Substitutions in a minibinder against a bacterial GTP-binding protein

The site on this Pseudomonadota GTP-binding protein poses a mixed chemical problem. It consists mostly of loops, where arginines and lysines lie among phenylalanines, prolines and exposed backbone, so a 64-residue binder has to accommodate charged, polar and nonpolar surface at once.

Target sequence: MTTVFIAGSIKIKNLDVRVKERIDTIVTSNFDVLVGDADGADTSIQTYLQERSAKRAVVYCSGSFPRNNVGRWPVHTVDTEATPGTRAFFTAKDLEMAKKADFGLMIWDTQSTGTLSNVIELLRQKKKSVVYVNKVKAFKNVGDVKQLEELVGLMSEPALKKADAKIRLFEKIDRLKHQQGDMFAV

Starting binder sequence: KSVLDFNVEDFMEEFGVDDDYVSPEYAKRMTEVMKEYYLKYKPQGKTNIQIAHKVFDDVAKERQ

Co-folded model of the target and the binder:
Amino acid sequence: MTTVFIAGSIKIKNLDVRVKERIDTIVTSNFDVLVGDADGADTSIQTYLQERSAKRAVVYCSGSFPRNNVGRWPVHTVDTEATPGTRAFFTAKDLEMAKKADFGLMIWDTQSTGTLSNVIELLRQKKKSVVYVNKVKAFKNVGDVKQLEELVGLMSEPALKKADAKIRLFEKIDRLKHQQGDMFAV
Amino acid sequence: KSVLDFNVEDFMEEFGVDDDYVSPEYAKRMTEVMKEYYLKYKPQGKTNIQIAHKVFDDVAKERQ
Repeated sequence: MTTVFIAGSIKIKNLDVRVKERIDTIVTSNFDVLVGDADGADTSIQTYLQERSAKRAVVYCSGSFPRNNVGRWPVHTVDTEATPGTRAFFTAKDLEMAKKADFGLMIWDTQSTGTLSNVIELLRQKKKSVVYVNKVKAFKNVGDVKQLEELVGLMSEPALKKADAKIRLFEKIDRLKHQQGDMFAV
Repeated sequence: KSVLDFNVEDFMEEFGVDDDYVSPEYAKRMTEVMKEYYLKYKPQGKTNIQIAHKVFDDVAKERQ
């Protein structure tokens, strides 16, 4: 059974029709869907899944209760030693979804470091992402470091600085290059 | 500002909400509850961590 991690930027409140069509395909293909509990894209994804009568969804949350569970799907609570409210506390559920999923579908505003972190983590696990970039209204495939660099190339300089400060973006890209290079250097 | 009000500001800064994971609307409600719970529970000897856990649980439960 194929499992997809669907997520997106906290600031995205409406899903483009092209994203809805991709979710329609996921539902009709009977994929298992993993989705977070946040406002923004997570809630919009949940709402659309409910509109499509999706049965195969699980809501992930850090802590004891999801912030949102529109479709009343099963909830997977993620235990973490991270202090409540910290970035590490919120990312614990994202790491578990990335571990469980076969691939990701991400809805991205070119600024969210949380959404970008999901793409990077999936790639680190040698998993692919399809990223819908709102401002260019296009899907971008990310299955290797080159495609990740192309995605990151869409970011403004202030967004890049923020991402590097928050998630050590450039170090993570360098690590992925060495991981990919080591596979071919033998 | 009282001494307790100043300590609330330090508490809120320590447990600041990450804007990649929490909407402005959710953050506003969390801030209100964090201030209320700090003022209520800190004099009772509760730790900042205990207060933060209760805040997160209770705000999420409001949406149930």

All structures and binding outcomes here are computed, and none has been measured. The starting design serves as the first lead.

The first candidate changes V to F at position 22, a loop residue resting on target F90, and Y to N at position 26, which lies against target R67 from helix 2. This variant shows much poorer predicted binding. It cannot be placed reliably on the target, so neither its contacts nor the responsible substitution can be identified.

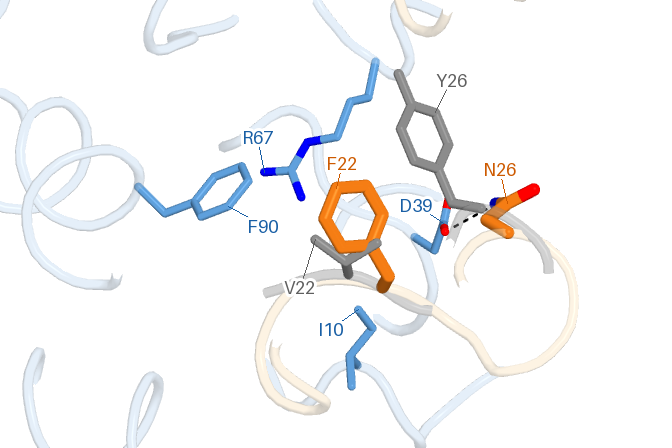
V to F at 22 and Y to N at 26 are shown with target D39, R67 and F90, with old side chains gray, new ones orange and target residues blue. These views use one predicted model apiece and draw its polar contacts as dashes; the text goes by what most predictions agree on, which may be fewer bonds.

The next changes F to W at position 56, in helix 3, and Q to N at position 64, the C-terminus. The phenylalanine covers target P84, G85, F89 and F90, while the glutamine hydrogen-bonds to the backbone of target P66. Were the binder to take on both, the predicted result would be improved binding. Binder N64 keeps that bond, and W56 reaches target R67 and hydrogen-bonds to the backbone of target S62. The larger ring may fill the site better, although its effect is not isolated. Both substitutions are carried forward.

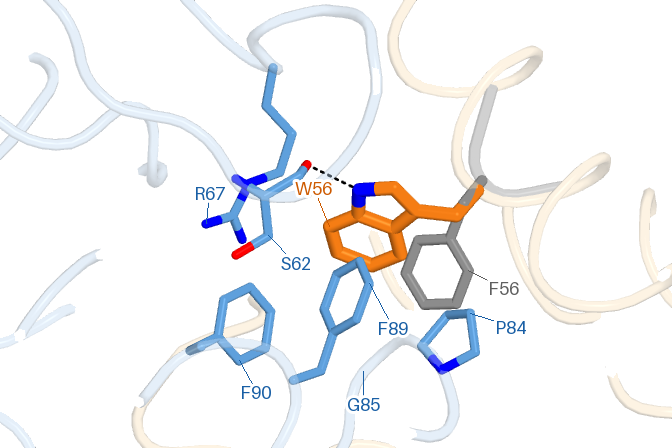
F to W at 56 is shown among target S62, R67, P84, F89 and F90.

D to Y at position 18 comes with K to H at position 61. The loop aspartate forms salt bridges with target R87 and K166 and a backbone hydrogen bond with G85; the lysine rests on target F65. The pair is expected to weaken binding greatly. Binder H61 still meets target F65, but Y18 has no stable contact, suggesting that lost charge pairing is the main cost.

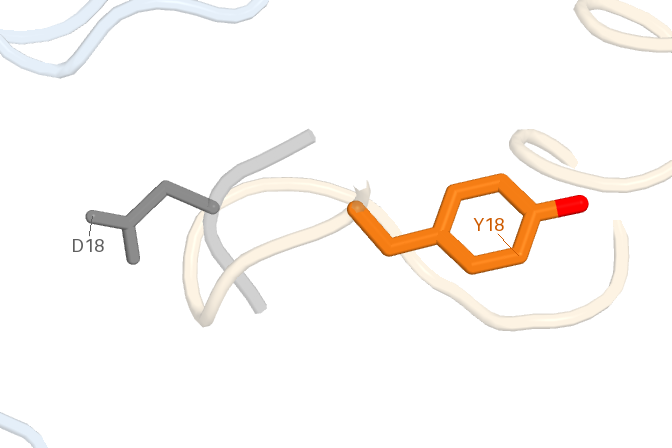
D to Y at 18 is shown with the old binder laid onto the new pose.

Another candidate changes A to V at position 60, which faces target F65 and R67, and N to Q at position 64, which bonds to target P66. It is predicted to underperform the current lead. Both positions keep their partners, but binder R63 loses its contacts with target D39, R67 and N68. The branched valine may displace this end of helix 3.

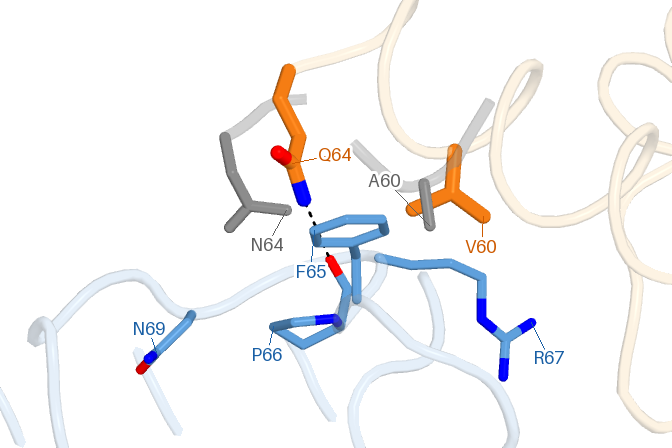
A to V at 60 and N to Q at 64 appear beside target F65, P66 and R67.

Y to I at position 21 accompanies Y to E at position 26. Binder Y21 lies against target R87, F90 and G114 and hydrogen-bonds to R87, while binder Y26 rests on target R67. The modelled binder holds the target far less well than the current lead. Its I21 lacks the hydrogen bond to target R87 and the G114 contact. Its E26 forms a salt bridge with target R67 but sits near the like charge of target D39. Lost aromatic packing and repulsion could both contribute.

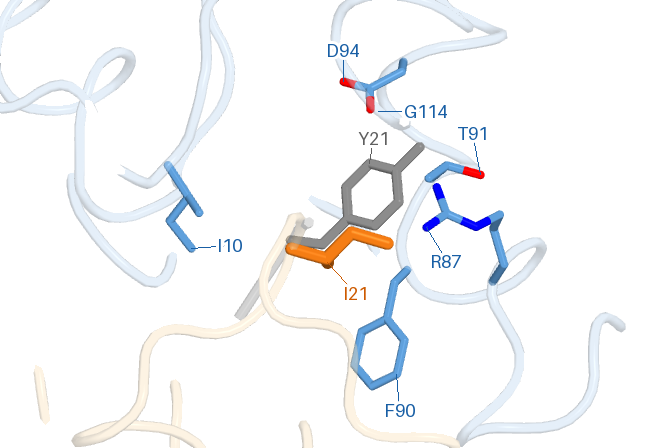
Y to I at 21 is shown with target R87, F90 and G114.

Next come V to I at position 22, against target F90, and N to Y at position 64, bonded to target P66. The variant shows poorer predicted binding. The isoleucine adds contact with target G85, and the tyrosine lies on target F65 and P66 without the hydrogen bond. Binder D19 also loses its salt bridge to target K162, so the added packing may not repay the polar losses.

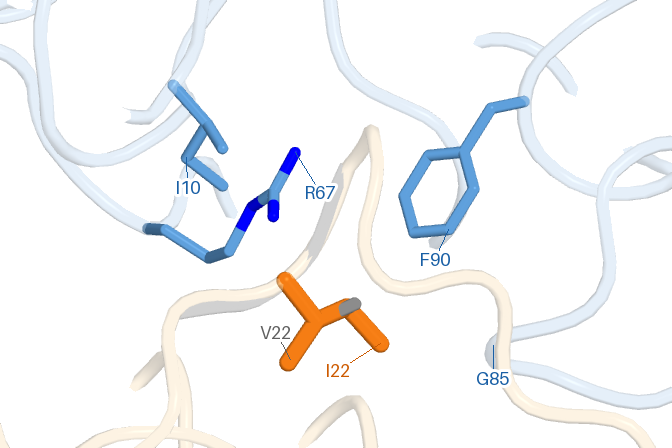
V to I at 22 appears near target G85 and F90.

K to I at position 54 alters a helix 3 residue with no stable target contact. With this substitution, the computed result is an improvement in binding. The isoleucine makes no stable contact either, though binder D20 trades a hydrogen bond to target G114 for one to T113, and binder V22 reaches target G85. The effect is presumably indirect, and the contacts do not establish its cause. The substitution joins the current lead.

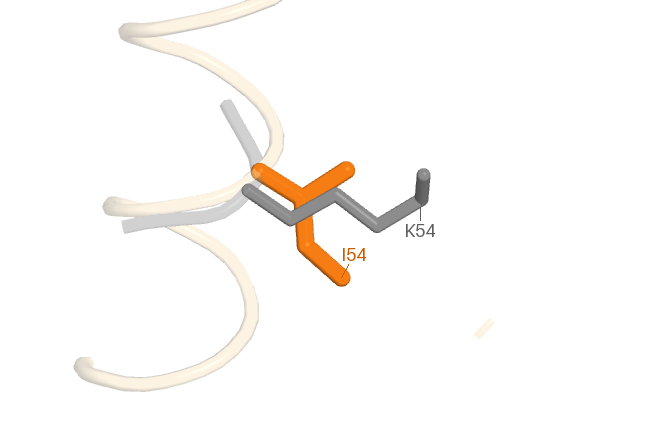
K to I at 54 is shown with no target residue close enough to draw.

Y to E at position 26, on target R67, is now paired with D to N at position 57, a helix 3 residue that hydrogen-bonds to both the backbone and side chain of target S64. The pair is expected to weaken binding. Binder N57 keeps only the backbone bond, and E26 again pairs with target R67 close to the acidic D39. Either change could be responsible.

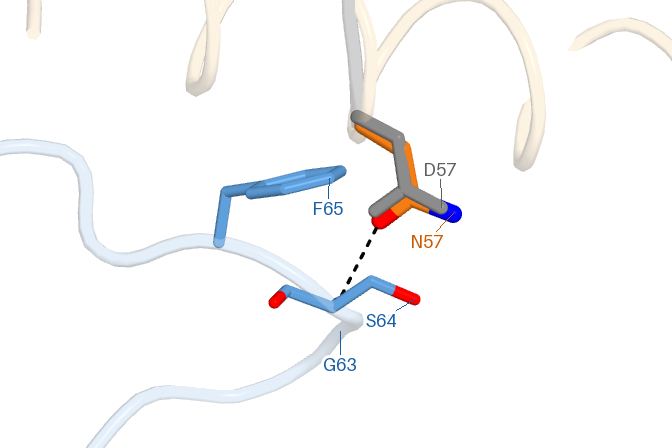
D to N at 57 appears beside target G63, S64 and F65.

The following candidate changes D to W at position 19, salt-bridged to target K166, and N to I at position 64, bonded to target P66. It is predicted to underperform the current lead. The tryptophan only grazes target I10, the isoleucine rests on target F65, and binder D20 loses its salt bridge to target R87. These nonpolar contacts seem a poor exchange for the polar ones.

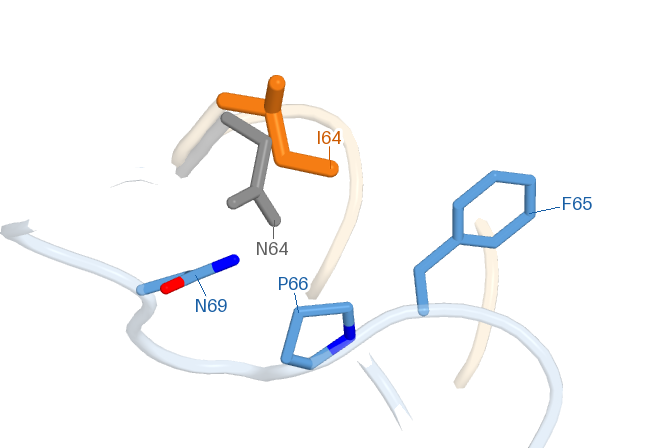
N to I at 64 is shown with target F65, P66 and N69.

A to F at position 52, on target P84, comes with N to T at position 64, bonded to target P66. This binder is predicted to hold the target about as well as the current lead, which stays in place. The phenylalanine extends to target T83, while the threonine touches target P66 and N68 without the hydrogen bond. Binder E25 gains a salt bridge to target K13, but packing elsewhere on target T83 and G85 is lost, so gains and losses may cancel.

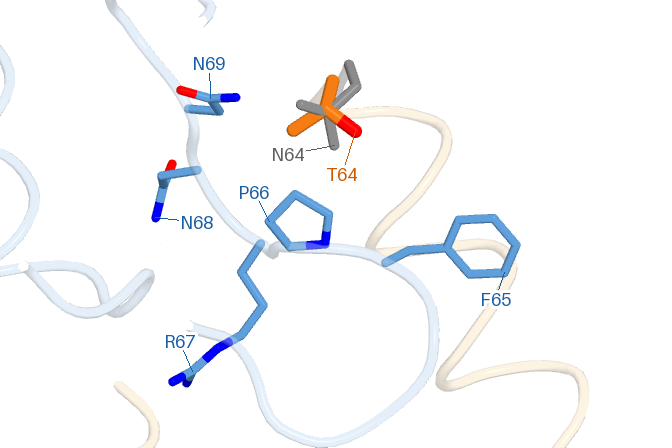
N to T at 64 appears near target F65, P66 and N68.

D to S at position 57 shortens the side chain that bonds to target S64. The variant shows poorer predicted binding. The new serine bonds to the side chain of target S64 but not its backbone, and binder W56 loses its bond to target S62. Serine probably lacks the reach to replace the carboxylate.

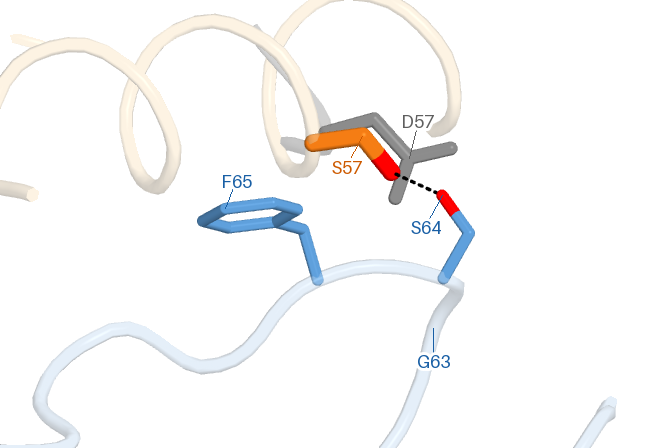
D to S at 57 is shown with target G63, S64 and F65.

A to T at position 60 enlarges a small residue facing target F65. Were the binder to adopt it, the predicted result would be a large loss of binding. The threonine touches target F65 and R67, but binder F15, V22 and S23 lose contacts farther away. A branched side chain here may shift the whole binder, consistent with the earlier valine candidate.

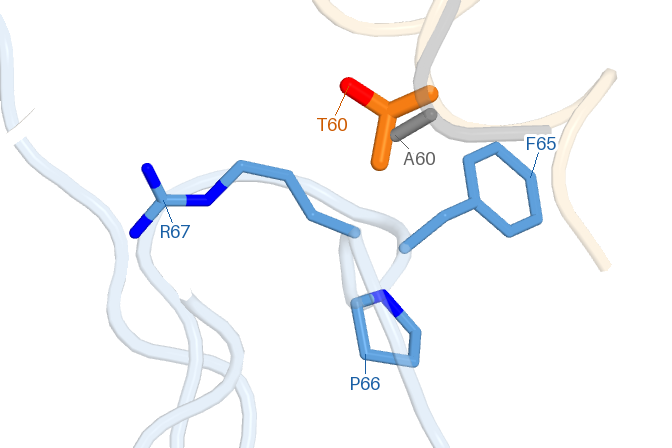
A to T at 60 appears against target F65, P66 and R67.

D to V at position 57 puts a nonpolar group in place of the hydrogen-bond partner of target S64. It is expected to weaken binding. Valine only brushes target S64 and F65, and binder W56 again loses its bond to target S62. As with asparagine and serine, reduced hydrogen bonding to this loop is a plausible cause.

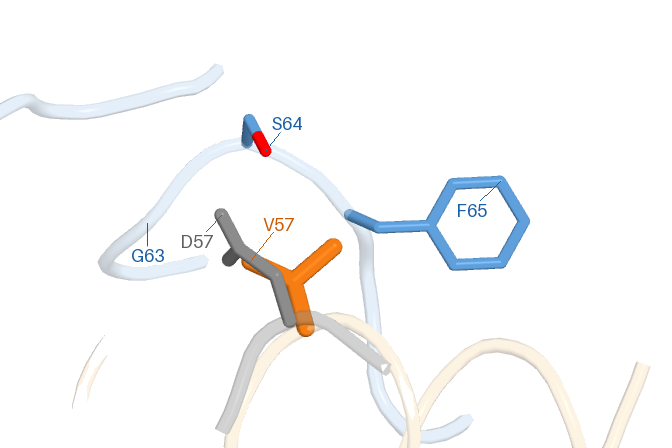
D to V at 57 is shown beside target G63, S64 and F65.

E to Q at position 25 neutralizes a helix 2 residue in marginal contact with target K13. The candidate is predicted to underperform the current lead. Glutamine makes no stable contact, and binder D20 loses a hydrogen bond to target T113. Longer-range attraction to the lysine may matter, though the direct contacts explain little.

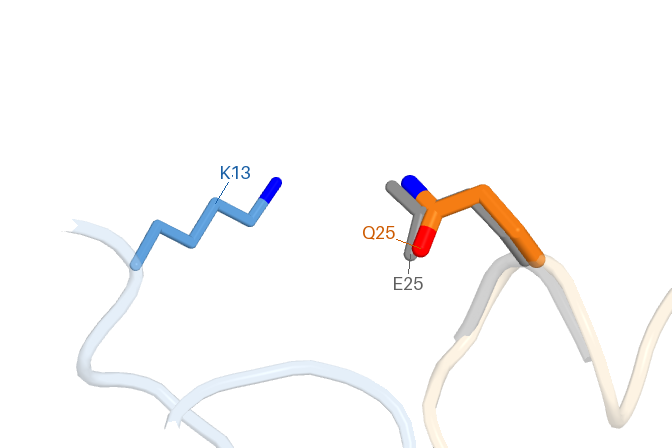
E to Q at 25 appears near target K13.

Y to F at position 26, against target R67, is combined with A to V at position 52, against target P84. The modelled binder holds the target better than the current lead, and both substitutions are kept. Each retains its partner, while binder H53 and W56 lose hydrogen bonds to the target backbone. Better nonpolar fit is possible, but the contacts do not explain the gain, and neither substitution is tested alone.

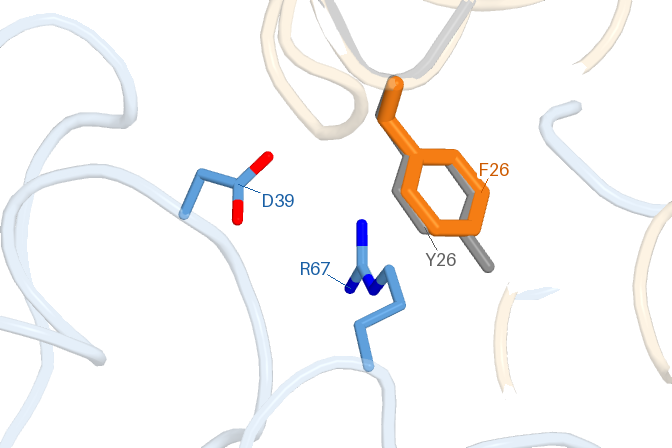
Y to F at 26 is shown with target D39 and R67.

This last candidate is the best overall, with predicted binding far better than that of the starting design. It carries F26, V52, I54, W56 and N64.

Final binder sequence: KSVLDFNVEDFMEEFGVDDDYVSPEFAKRMTEVMKEYYLKYKPQGKTNIQIVHIVWDDVAKERN

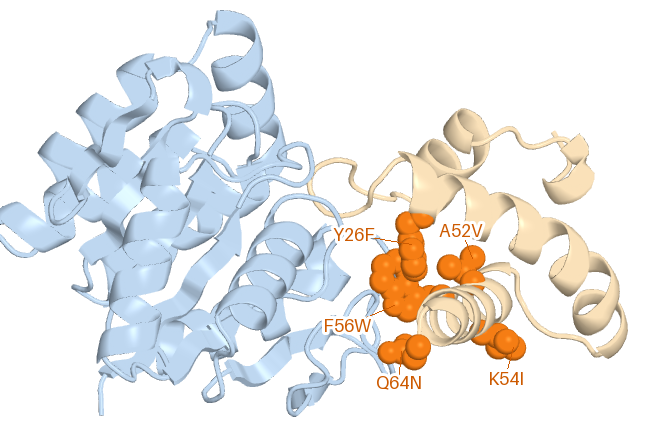
The final complex is shown with the target pale blue, the binder pale orange and the side chains that differ from the start as orange spheres.

For this target, the predictions favor an acidic binder loop, D18 to D20, facing target R87, K162 and K166, followed by aromatic Y21 and compact V22 against target F90. In helix 2 they favor an acid at position 25 and an uncharged ring at 26, over target R67. Binder S23 and R63, never varied, supply polar contacts to target D39.

Along helix 3, the favored design has nonpolar residues at positions 52 and 54, a large aromatic at 56 spanning target R67, P84, F89 and F90, and alanine at 60. Aspartate is preferred at 57, although its bonds to target S64 are absent from the final model, and a terminal amide bonds to the backbone of target P66. The predictions argue against branching at 60 and neutral replacements at 25 or 57. Less certainly, because the evidence comes from paired substitutions, they also disfavor bulky aromatics in place of the loop aspartates and an acid at 26 beside target D39.